# Reading an antibody interface on KhtT

A single tyrosine stands out in the site considered here, an aromatic ring among mostly polar and charged side chains. It belongs to the target, the K(+)/H(+) antiporter subunit KhtT from Bacillota, and the binder is an antibody Fv.

Target sequence: MINGKSEAQYQTIARDIASRIINNEWVENQMISGRSLLSSEYNVSPETIRRALALLSDMKVVSIKKNVGVYILSIDNAKRYLSAFDETKNQRDMQNELKQLIEKNSIINKRMHELLSMLIKSQNTISYIKSRFPDYEVKISSDSKLIGKNIGSIRFWQNTQATIIAIKRGQSVIISPGPDAELYENDTVVFVGSSSAVEKVHLYLNG

Starting heavy and light chains: VH: EVQLQQSGPELVKPGASVKISCKASGYTFTSYAINWVKQSHGKNLEWIGLINPRDDIIRYNQKFKGKATLTVDKSSRTAYMELLSLTSEDSAVYYCARFVRFPSNKDVWGAGTTVTVSS VL: DIQMTQTTSSLSASLGDRVTISCRASQDIKNLLHWYQQKPDGTVNLLIFYASNLQSGVPSRFSGSGSGTDYSLTISNLEQEDIATYFCQQNYGGGSTFGGGTKLEIK

Predicted starting complex, target first:
Amino acid sequence: MINGKSEAQYQTIARDIASRIINNEWVENQMISGRSLLSSEYNVSPETIRRALALLSDMKVVSIKKNVGVYILSIDNAKRYLSAFDETKNQRDMQNELKQLIEKNSIINKRMHELLSMLIKSQNTISYIKSRFPDYEVKISSDSKLIGKNIGSIRFWQNTQATIIAIKRGQSVIISPGPDAELYENDTVVFVGSSSAVEKVHLYLNG
Amino acid sequence: EVQLQQSGPELVKPGASVKISCKASGYTFTSYAINWVKQSHGKNLEWIGLINPRDDIIRYNQKFKGKATLTVDKSSRTAYMELLSLTSEDSAVYYCARFVRFPSNKDVWGAGTTVTVSS
Amino acid sequence: DIQMTQTTSSLSASLGDRVTISCRASQDIKNLLHWYQQKPDGTVNLLIFYASNLQSGVPSRFSGSGSGTDYSLTISNLEQEDIATYFCQQNYGGGSTFGGGTKLEIK
């Protein structure tokens, strides 16, 4: 298993055969085994071996001679096969790690907003915020094109010159929503900015 | 199930030779190479070489050419390593191993054979 | 010849900690890098193969990463049974080469 995604058995076997070739377990032009013997060696189905050998044959690492066996064509091509596989795998590993980090960050942000909401239910905290920063509210209409998008992707400030400070969603309030916060139908966006930004926000969310 | 059973400890004099055995069971002996590894002072691992019992193909680490000789006996499913002209630097634990990089648990090591070269 | 360097020879950590063991190759080994655990009784087990593939039966708290010349083994949520010496191994060229090992102790 690689970073939350499993490598298919035939890919693992192809990689194993290639590594055995470059480690000089076999030499070029040597016939190693027929497909049935390889199936027994790896304890997998003949179809799995066929798929593994096809990967190696496509890269000219081996030559498959039907009903005879598998020949080693090129150690250099075995090295090239492993290099190509590793680069693609490294990119997938980086993508998987990024996805995991984004998910963890979302969980942390959710917990932070839960704690802030509990603190803001204090009468003094809520009263202080409202008295110091006159805010404006715009409800997202049910036909808004921005429903389902996150705040980061819609570039809210760039399009409105307003700063989102909260999202009202039913009975709850999301304070200082992060860029991953999605906009839902009937959310109320709470923001600060000039009075002229109110019209821009309204048009941007509902226009 | 898959096992590599190694011969017992050896106490030998400098200049002598020793032959270590590694008996395989639980798998088709000719399907996998047997690798030999030296562990000095309980820490440093050095690959000695491999022997493929199907074709008797042998590969040695350059350091161990002339020191180690690898053989197999297919009928007894046993791999052997002979160490020649022993010195105190050859005192170590020697492992045989079947290296298989596949999701099932087919990478298997023997328990090791301790060789002590006394002065 | 390809040299494998584990610069940390011993490491102490507490139960539940996350530790990272590093391994560096003298040249690009194309992710043909494997991690072994040697228990105090001498038993050797493969943990990770091809840099990041978890061997069957190995706990998911073990993970491998890296590419090119720099590789790491990460053990999250350390348990008492993780007391062992950890070796990296390459099989890209010149046969197999092992790192010097990193002994893990738990306080």
């Amino acid at each position: 298993m690689i970073n939350g995604k499993s490598e298919a058995q035939y890919q693992t076997i192809a990689r194993d055969i290639a590594s055995r070739i470059i480690n000089n377990e076999w030499v070029e032009n040597q016939m190693i085994s027929g497909r049935s013997l390889l199936s027994s060696e790896y304890n997998v189905s003949p179809e799995t071996i066929r798929r593994a050998l096809a990967l190696l044959s496509d890269m000219k690492v081996v030559s498959i001679k039907k009903n005879v066996g598998v020949y080693i064509l090129s150690i250099d091509n075995a090295k090239r096969y492993l290099s190509a596989f590793d680069e693609t795998k490294n990119q997938r590993d980086m993508q998987n790690e990024l996805k995991q980090l984004i998910e963890k960050n979302s969980i942390i942000n959710k917990r932070m907003h839960e704690l802030l909401s509990m603190l803001i239910k204090s009468q003094n905290t809520i009263s202080y915020i409202k008295s110091r920063f006159p805010d404006y509210e715009v409800k997202i209409s049910s036909d808004s094109k921005l429903i389902g998008k996150n705040i980061g992707s819609i570039r809210f400030w760039q399009n409105t010159q307003a700063t989102i400070i909260a999202i009202k969603r039913g009975q709850s309030v999301i304070i200082s929503p992060g860029p991953d916060a999605e906009l839902y139908e009937n959310d109320t966006v709470v923001f600060v900015g000039s009075s002229s930004a109110v019209e821009k926000v309204h048009l941007y969310l509902n226009g | 199930e898959v096992q590599l059973q190694q011969s017992g400890p050896e106490l030998v004099k400098p200049g002598a030779s020793v032959k270590i055995s590694c008996k395989a069971s639980g798998y088709t002996f000719t399907s996998y190479a047997i690798n030999w590894v030296k562990q000095s002072h309980g820490k440093n691992l050095e690959w000695i070489g491999l022997i493929n019992p199907r074709d008797d193909i042998i590969r040695y680490n350059q350091k161990f050419k002339g020191k180690a000789t690898l053989t197999v006996d297919k009928s007894s499913r046993t791999a052997y390593m002979e160490l020649l002209s022993l010195t105190s630097e050859d005192s170590a634990v020697y492992y045989c191993a079947r290296f298989v990089r596949f999701p099932s648990n087919k990478d298997v090591w023997g328990a090791g054979t301790t060789v002590t070269v006394s002065s | 010849d390809i040299q494998m360097t584990q610069t940390t020879s011993s490491l102490s950590a507490s139960l539940g900690d996350r530790v990272t063991i590093s391994c560096r190759a003298s040249q690009d080994i194309k992710n043909l890098l494997h991690w072994y655990q040697q228990k105090p009784d001498g038993t050797v087990n493969l943990l990770i193969f091809y840099a990041s593939n978890l061997q069957s039966g190995v706990p998911s708290r073990f993970s491998g990463s890296g590419s090119g010349t720099d590789y790491s083994l990460t053990i999250s949520n350390l348990e008492q049974e993780d007391i062992a010496t950890y070796f990296c191994q390459q099989n890209y060229g010149g046969g197999s080469t092992f790192g010097g090992g990193t002994k893990l102790e738990i306080k």

All structures and outcomes here are computed predictions, and none has been measured. Numbering runs sequentially along each chain rather than following an antibody scheme.

At the start, the heavy chain meets the target's tyrosine, Tyr42, and its loop around Glu25. The light chain lies across the target helices bearing Asp16 and Asp86. Each mutant is compared with the parent sequence, meaning the best design up to that point.

## The Glu25 loop and the Asp16 helix

Heavy-chain Ala33Ser, in CDR-H1, is about level with the parent sequence by the score. Both side chains rest against target Glu25, and the added hydroxyl finds no hydrogen bond there. Elsewhere, light-chain Asn91 gains a bond to target Ser19, while heavy-chain Arg54 lets go of target Met31 and Ile32. Alanine stays.

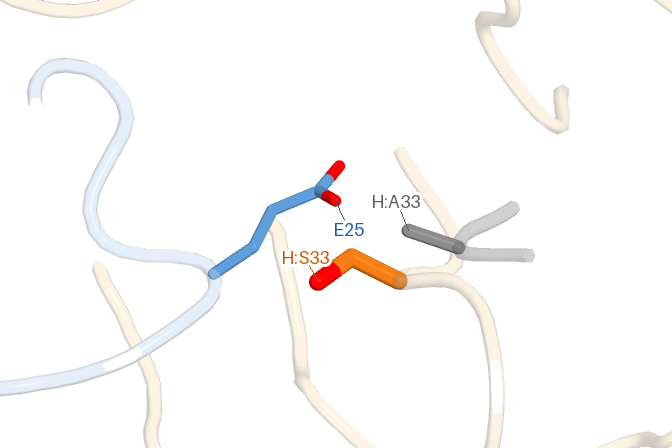
Heavy-chain Ala33Ser beside target Glu25, with the old side chain gray, the new one orange and target residues blue. Dashes in these pictures mark polar contacts in a single prediction; the discussion ignores those that don't recur across predictions.

The light-chain pair Tyr50Ser and Tyr92Asp is inferior by the score. In the parent sequence, Tyr50 of CDR-L2 lies against target Arg15 and Ser19 and hydrogen bonds to Asp16 and Ser19. Tyr92 of CDR-L3 touches target Ile22 and Lys79. The mutant has no reliable predicted placement. Removing two broad rings plausibly costs packing, but their separate effects are unknown, and both tyrosines remain.

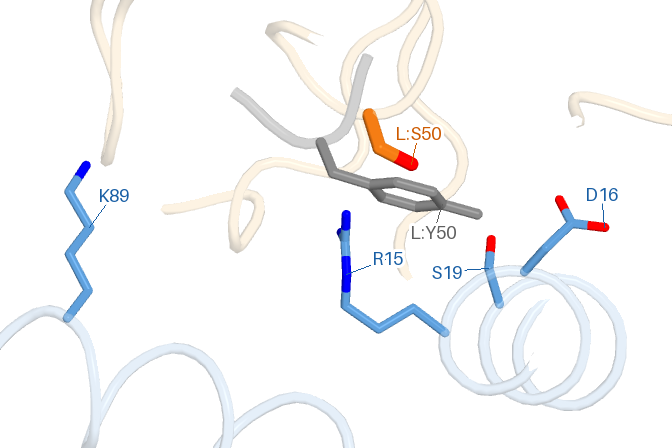
Light-chain Tyr50Ser with target Arg15, Asp16, Ser19 and Lys89.

Heavy-chain Phe102Trp, in CDR-H3, leaves the score essentially unchanged. Like phenylalanine, tryptophan contacts target Gln9, Thr12, Ile13, Tyr42 and Val44, and it adds a hydrogen bond to the Tyr42 backbone. This partly hydrophobic patch appears to accept a larger ring without rewarding it, so phenylalanine is retained.

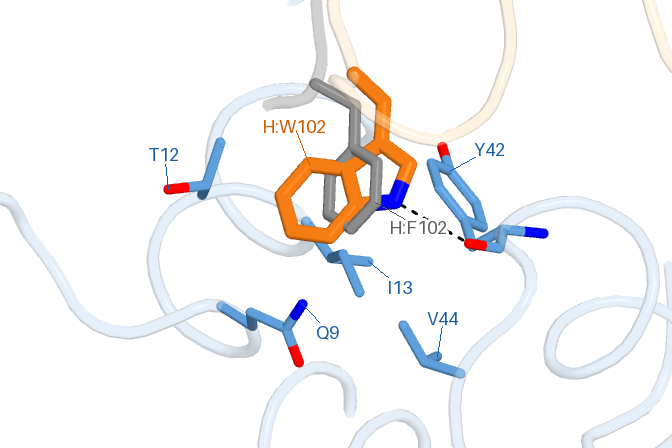
Heavy-chain Phe102Trp among target Gln9, Thr12, Ile13, Tyr42 and Val44.

## The light-chain face

With light-chain Asn53Gln, in CDR-L2, the score again holds steady. Asparagine only grazes target Glu7, whereas the longer glutamine hydrogen bonds to it. Light-chain Leu32 meanwhile loses contact with target Ser19. A bond to a loop residue may be worth little if water can supply the same partnership, and the mutation is not kept.

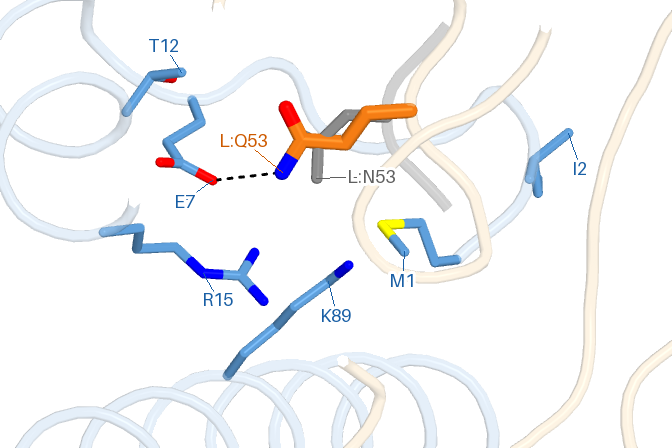
Light-chain Asn53Gln near target Glu7, Thr12 and Arg15.

Combining light-chain Leu32Met and Tyr92Leu gives a mutant that is inferior by the score. Leu32 of CDR-L1 normally nestles against target Ser19, Ile22 and Leu82, and Tyr92 shares the Ile22 contact. The mutant cannot be placed with confidence. Both replacements are hydrophobic, so shape may matter here as well as greasiness, though neither mutation is tested alone. Both are dropped.

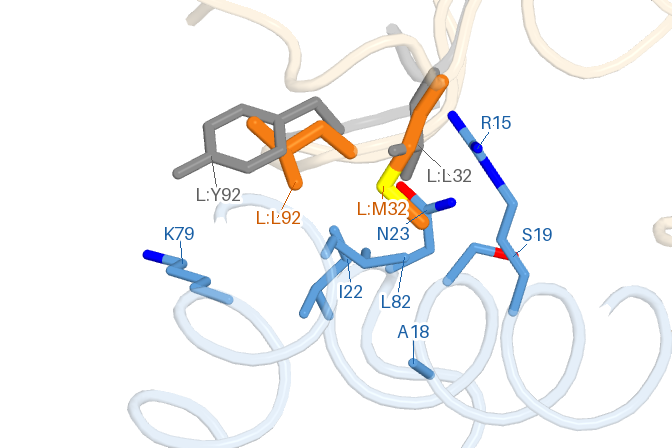
Light-chain Leu32Met and Tyr92Leu, overlaid on the parent pose, with target Ser19, Ile22, Lys79 and Leu82.

Light-chain Asn31Ser together with Ser52Asp is far superior by the score. In CDR-L1, Asn31 merely rests against target Asp86, whereas serine hydrogen bonds to it. In CDR-L2, Ser52 scarcely reaches target Lys89, whereas aspartate forms a salt bridge with it. Light-chain Lys30 also gains contact with target Asp86.

There are possible costs, since light-chain Asp52 lies near target Asp93 and light-chain Asp28 now approaches target Asp86. The better polar pairing probably outweighs these repulsions, although the credit cannot be divided between the mutations. Both enter the parent sequence.

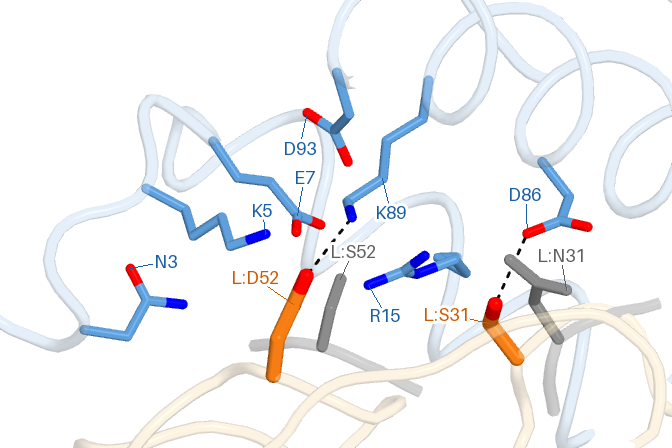
Light-chain Asn31Ser and Ser52Asp near target Asp86, Lys89 and Asp93.

Light-chain Ser31Tyr proves far inferior by the score. Tyrosine spreads over target Asp86, Lys89 and Asn90 and hydrogen bonds to Asn90, but the serine's bond to Asp86 is gone. Wider contact is evidently no substitute. The ring may crowd charged groups that need water or polar partners, and serine stays.

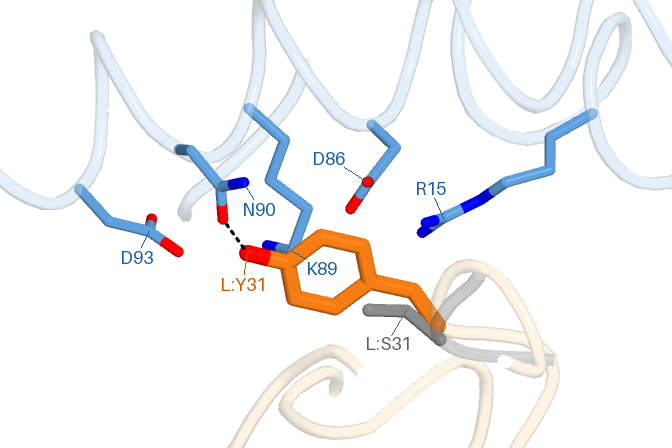
Light-chain Ser31Tyr with target Asp86, Lys89 and Asn90.

Next door, light-chain Lys30Glu is inferior by the score. Lysine lies along target Ser83 and Asp86. Glutamate hydrogen bonds to Ser83 but brings its negative charge close to Asp86. With light-chain Asp28 already near that residue, repulsion is a likely explanation, and lysine is kept.

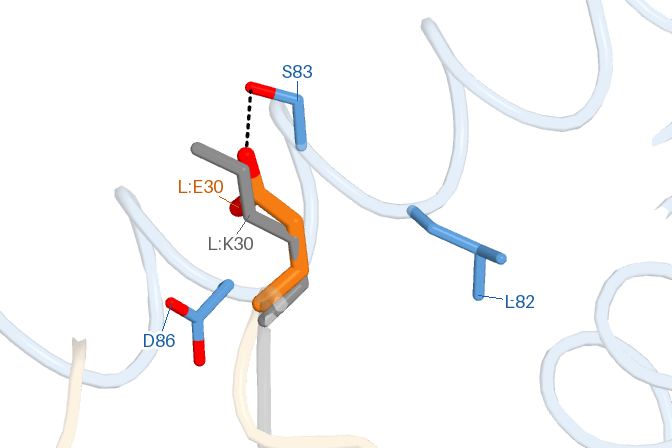
Light-chain Lys30Glu beside target Leu82, Ser83 and Asp86.

The mutant carrying heavy-chain Tyr27Asn and light-chain Leu32His is far inferior by the score. Tyr27, in CDR-H1, has no consistent target contact, and asparagine only brushes target Ser40. Histidine keeps the leucine's contacts with target Ser19 and Leu82 and adds a bond to Ser19.

However, heavy-chain Ser31 and Tyr32 lose packing against target Glu41 and Arg20, respectively, and light-chain Lys30 leaves target Ser83. Tyr27 may support its loop, or histidine may be too polar beside Leu82. This mutant cannot distinguish the two ideas, and neither mutation is adopted.

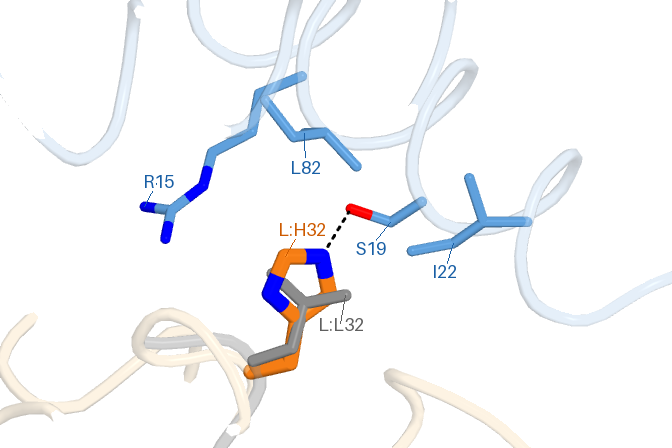
Light-chain Leu32His with target Arg15, Ser19, Ile22 and Leu82.

## CDR-H2 and CDR-L2

Heavy-chain Ile57Asn, in CDR-H2, is superior by the score. Isoleucine leans on target Val27, while asparagine hydrogen bonds to target Gln30. Heavy-chain Arg59 also gains a bond to the backbone of target Ile22. An amide can both donate and accept hydrogen bonds, which seems to suit this polar stretch better than a hydrocarbon does. Asn57 joins the parent sequence.

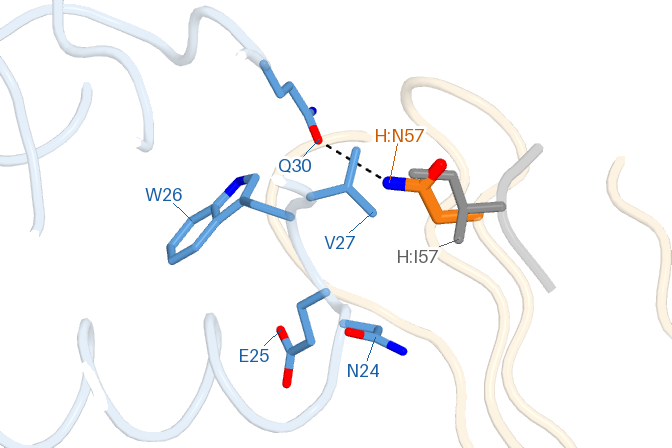
Heavy-chain Ile57Asn near target Glu25, Val27 and Gln30.

The score barely responds to light-chain Leu54Ile, in CDR-L2. Leucine touches target Ile2, and isoleucine makes no lasting contact with the target. Heavy-chain Phe102 also loses touch with target Val44. The contact at the target's N-terminus seems dispensable, but with nothing gained, leucine remains.

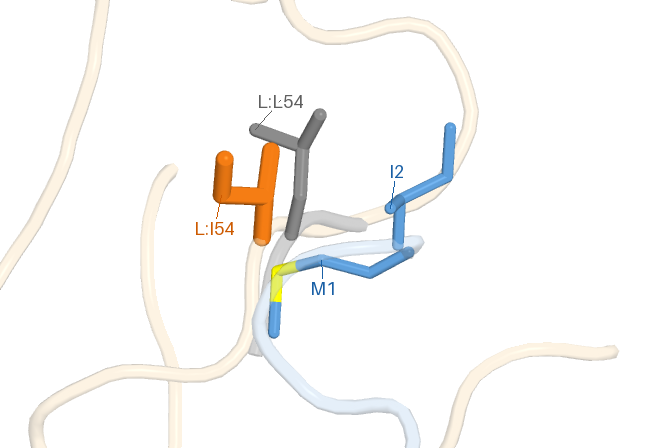
Light-chain Leu54Ile beside target Met1 and Ile2.

Light-chain Tyr50Lys is far inferior by the score. In the current parent sequence, tyrosine covers target Arg15, Asp16 and Ser19 and hydrogen bonds to Asp16. The lysine mutant yields no trustworthy pose. A positive charge might seem a good match for Asp16, but Arg15 is adjacent, and a flexible chain lacks the ring's flat surface. The mutation is discarded.

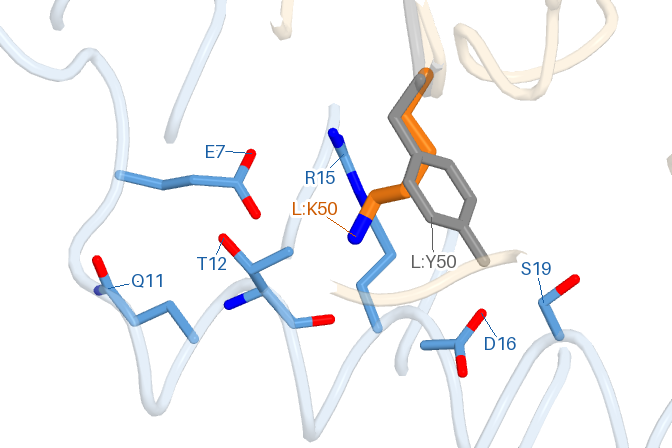
Light-chain Tyr50Lys, overlaid on the parent pose, with target Arg15, Asp16 and Ser19.

Light-chain Tyr50Arg is likewise far inferior by the score, and its placement is also uncertain. Arginine has a planar tip and hydrogen bond donors, yet it cannot stand in for tyrosine on this helix. Together with the lysine and the earlier serine-containing mutant, this suggests a preference for a neutral ring that can both pack and bond. Tyr50 stays.

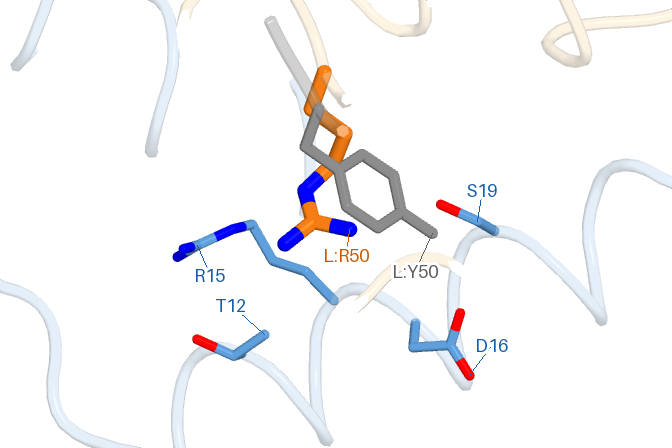
Light-chain Tyr50Arg with target Thr12, Arg15, Asp16 and Ser19.

## Around Ser83 and Tyr42

Light-chain Lys30Ile paired with Asn91Asp comes out inferior by the score. Isoleucine keeps contact with target Asp86 but trades Ser83 for Leu82. In CDR-L3, aspartate preserves Asn91's backbone bond to target Asn23 while losing the bond to target Ser19. An aspartate side chain normally cannot donate a hydrogen bond, which may matter here, but either mutation could be responsible. Neither is carried forward.

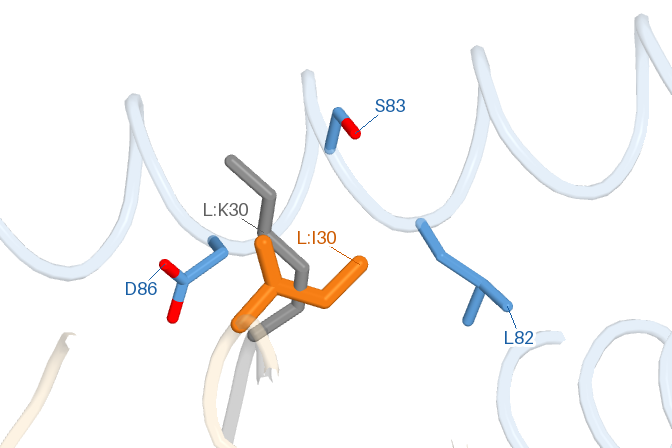
Light-chain Lys30Ile near target Leu82, Ser83 and Asp86.

Heavy-chain Phe102Val is superior by the score. Valine keeps the contacts with target Thr12, Ile13 and Tyr42, gives up Gln9 and Val44, and adds Asp16. Its neighbors also engage: heavy-chain Pro103 meets target Thr12, and heavy-chain Ser104 touches target Asn43 and bonds to it through its own backbone. Since phenylalanine and tryptophan perform alike, the inference is that a compact side chain lets CDR-H3 settle more closely than either ring allows. The parent sequence takes Val102.

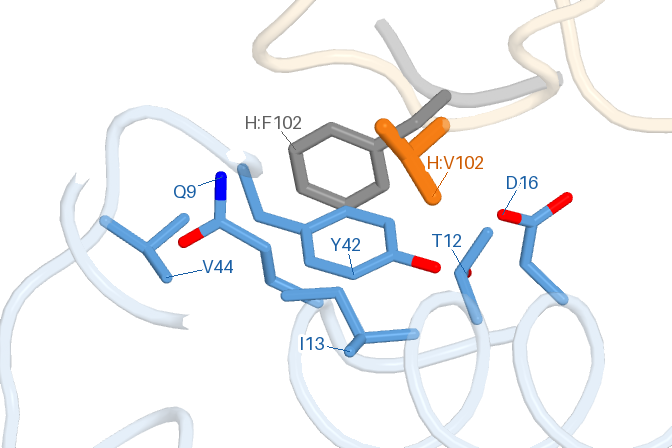
Heavy-chain Phe102Val among target Thr12, Ile13, Asp16 and Tyr42.

Light-chain Lys30Val makes no clear difference to the score. Valine still touches target Ser83 and Asp86, though it lacks the hydrogen bond that lysine now makes to Ser83. Light-chain Tyr92 gains contact with target Ile22. A positive charge therefore seems optional, and the earlier glutamate result more likely reflects the negative charge it introduced. Lysine is left in place.

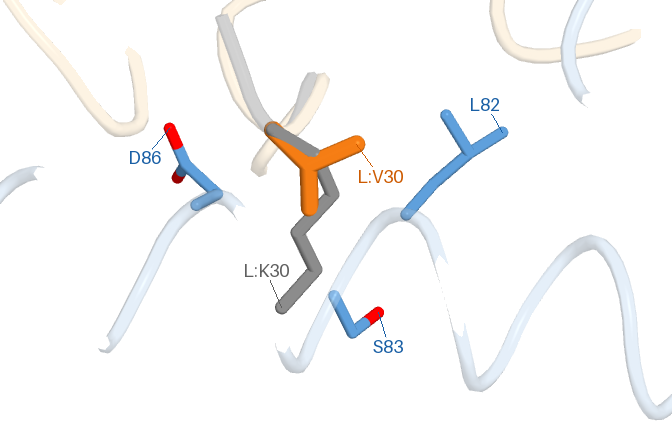
Light-chain Lys30Val beside target Leu82, Ser83 and Asp86.

Heavy-chain Phe99Arg, in CDR-H3, is inferior by the score. Neither side chain makes steady contact with the target, so direct interactions do not explain the result. Other contacts shift, including the loss of hydrogen bonds from heavy-chain Ser31 to target Glu41 and from light-chain Lys30 to target Ser83. Phenylalanine may help organize the antibody's loops, and it is retained.

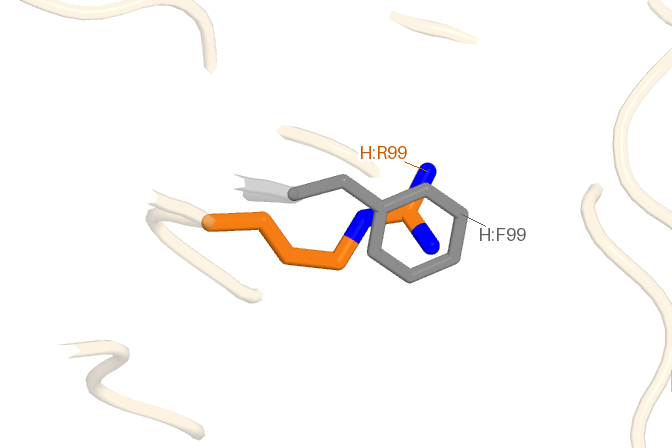
Heavy-chain Phe99Arg, with no target residue close enough to be drawn.

## The assembled interface

The best design overall carries light-chain Asn31Ser and Ser52Asp with heavy-chain Ile57Asn and Phe102Val. It is far superior to the starting design by the score, and its interface is predicted with confidence. In this model, heavy-chain Asn57 bonds to the backbone of target Glu25, so its partner is less certain than the benefit of the mutation.

Final sequences: VH: EVQLQQSGPELVKPGASVKISCKASGYTFTSYAINWVKQSHGKNLEWIGLINPRDDNIRYNQKFKGKATLTVDKSSRTAYMELLSLTSEDSAVYYCARFVRVPSNKDVWGAGTTVTVSS VL: DIQMTQTTSSLSASLGDRVTISCRASQDIKSLLHWYQQKPDGTVNLLIFYADNLQSGVPSRFSGSGSGTDYSLTISNLEQEDIATYFCQQNYGGGSTFGGGTKLEIK

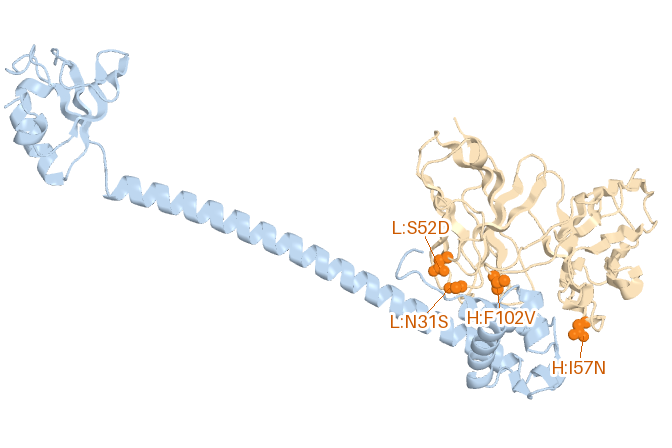
The whole final complex, with the target pale blue, the binder pale orange and side chains that differ from the start as orange spheres.

## What the predictions favor

On the light chain, the predictions favor tyrosine at position 50, across target Arg15, Asp16 and Ser19. They also favor a small hydrogen bond donor at 31, facing target Asp86, together with an acid at 52, facing target Lys89. Light-chain Leu32, Asn91 and Tyr92 are sensible to preserve, although they are changed only in double mutants.

On the heavy chain, the preference is for a polar amide at 57, beside the target's Glu25 and Gln30, and a compact hydrophobic residue at 102, against target Thr12, Ile13 and Tyr42.

The changes to avoid are a positive charge at light-chain 50, a bulky ring at light-chain 31, an acid at light-chain 30 and arginine in place of heavy-chain Phe99. An extra hydrogen bond alone is a poor guide on this target, where predicted gains seem to come when size and charge also suit the surroundings.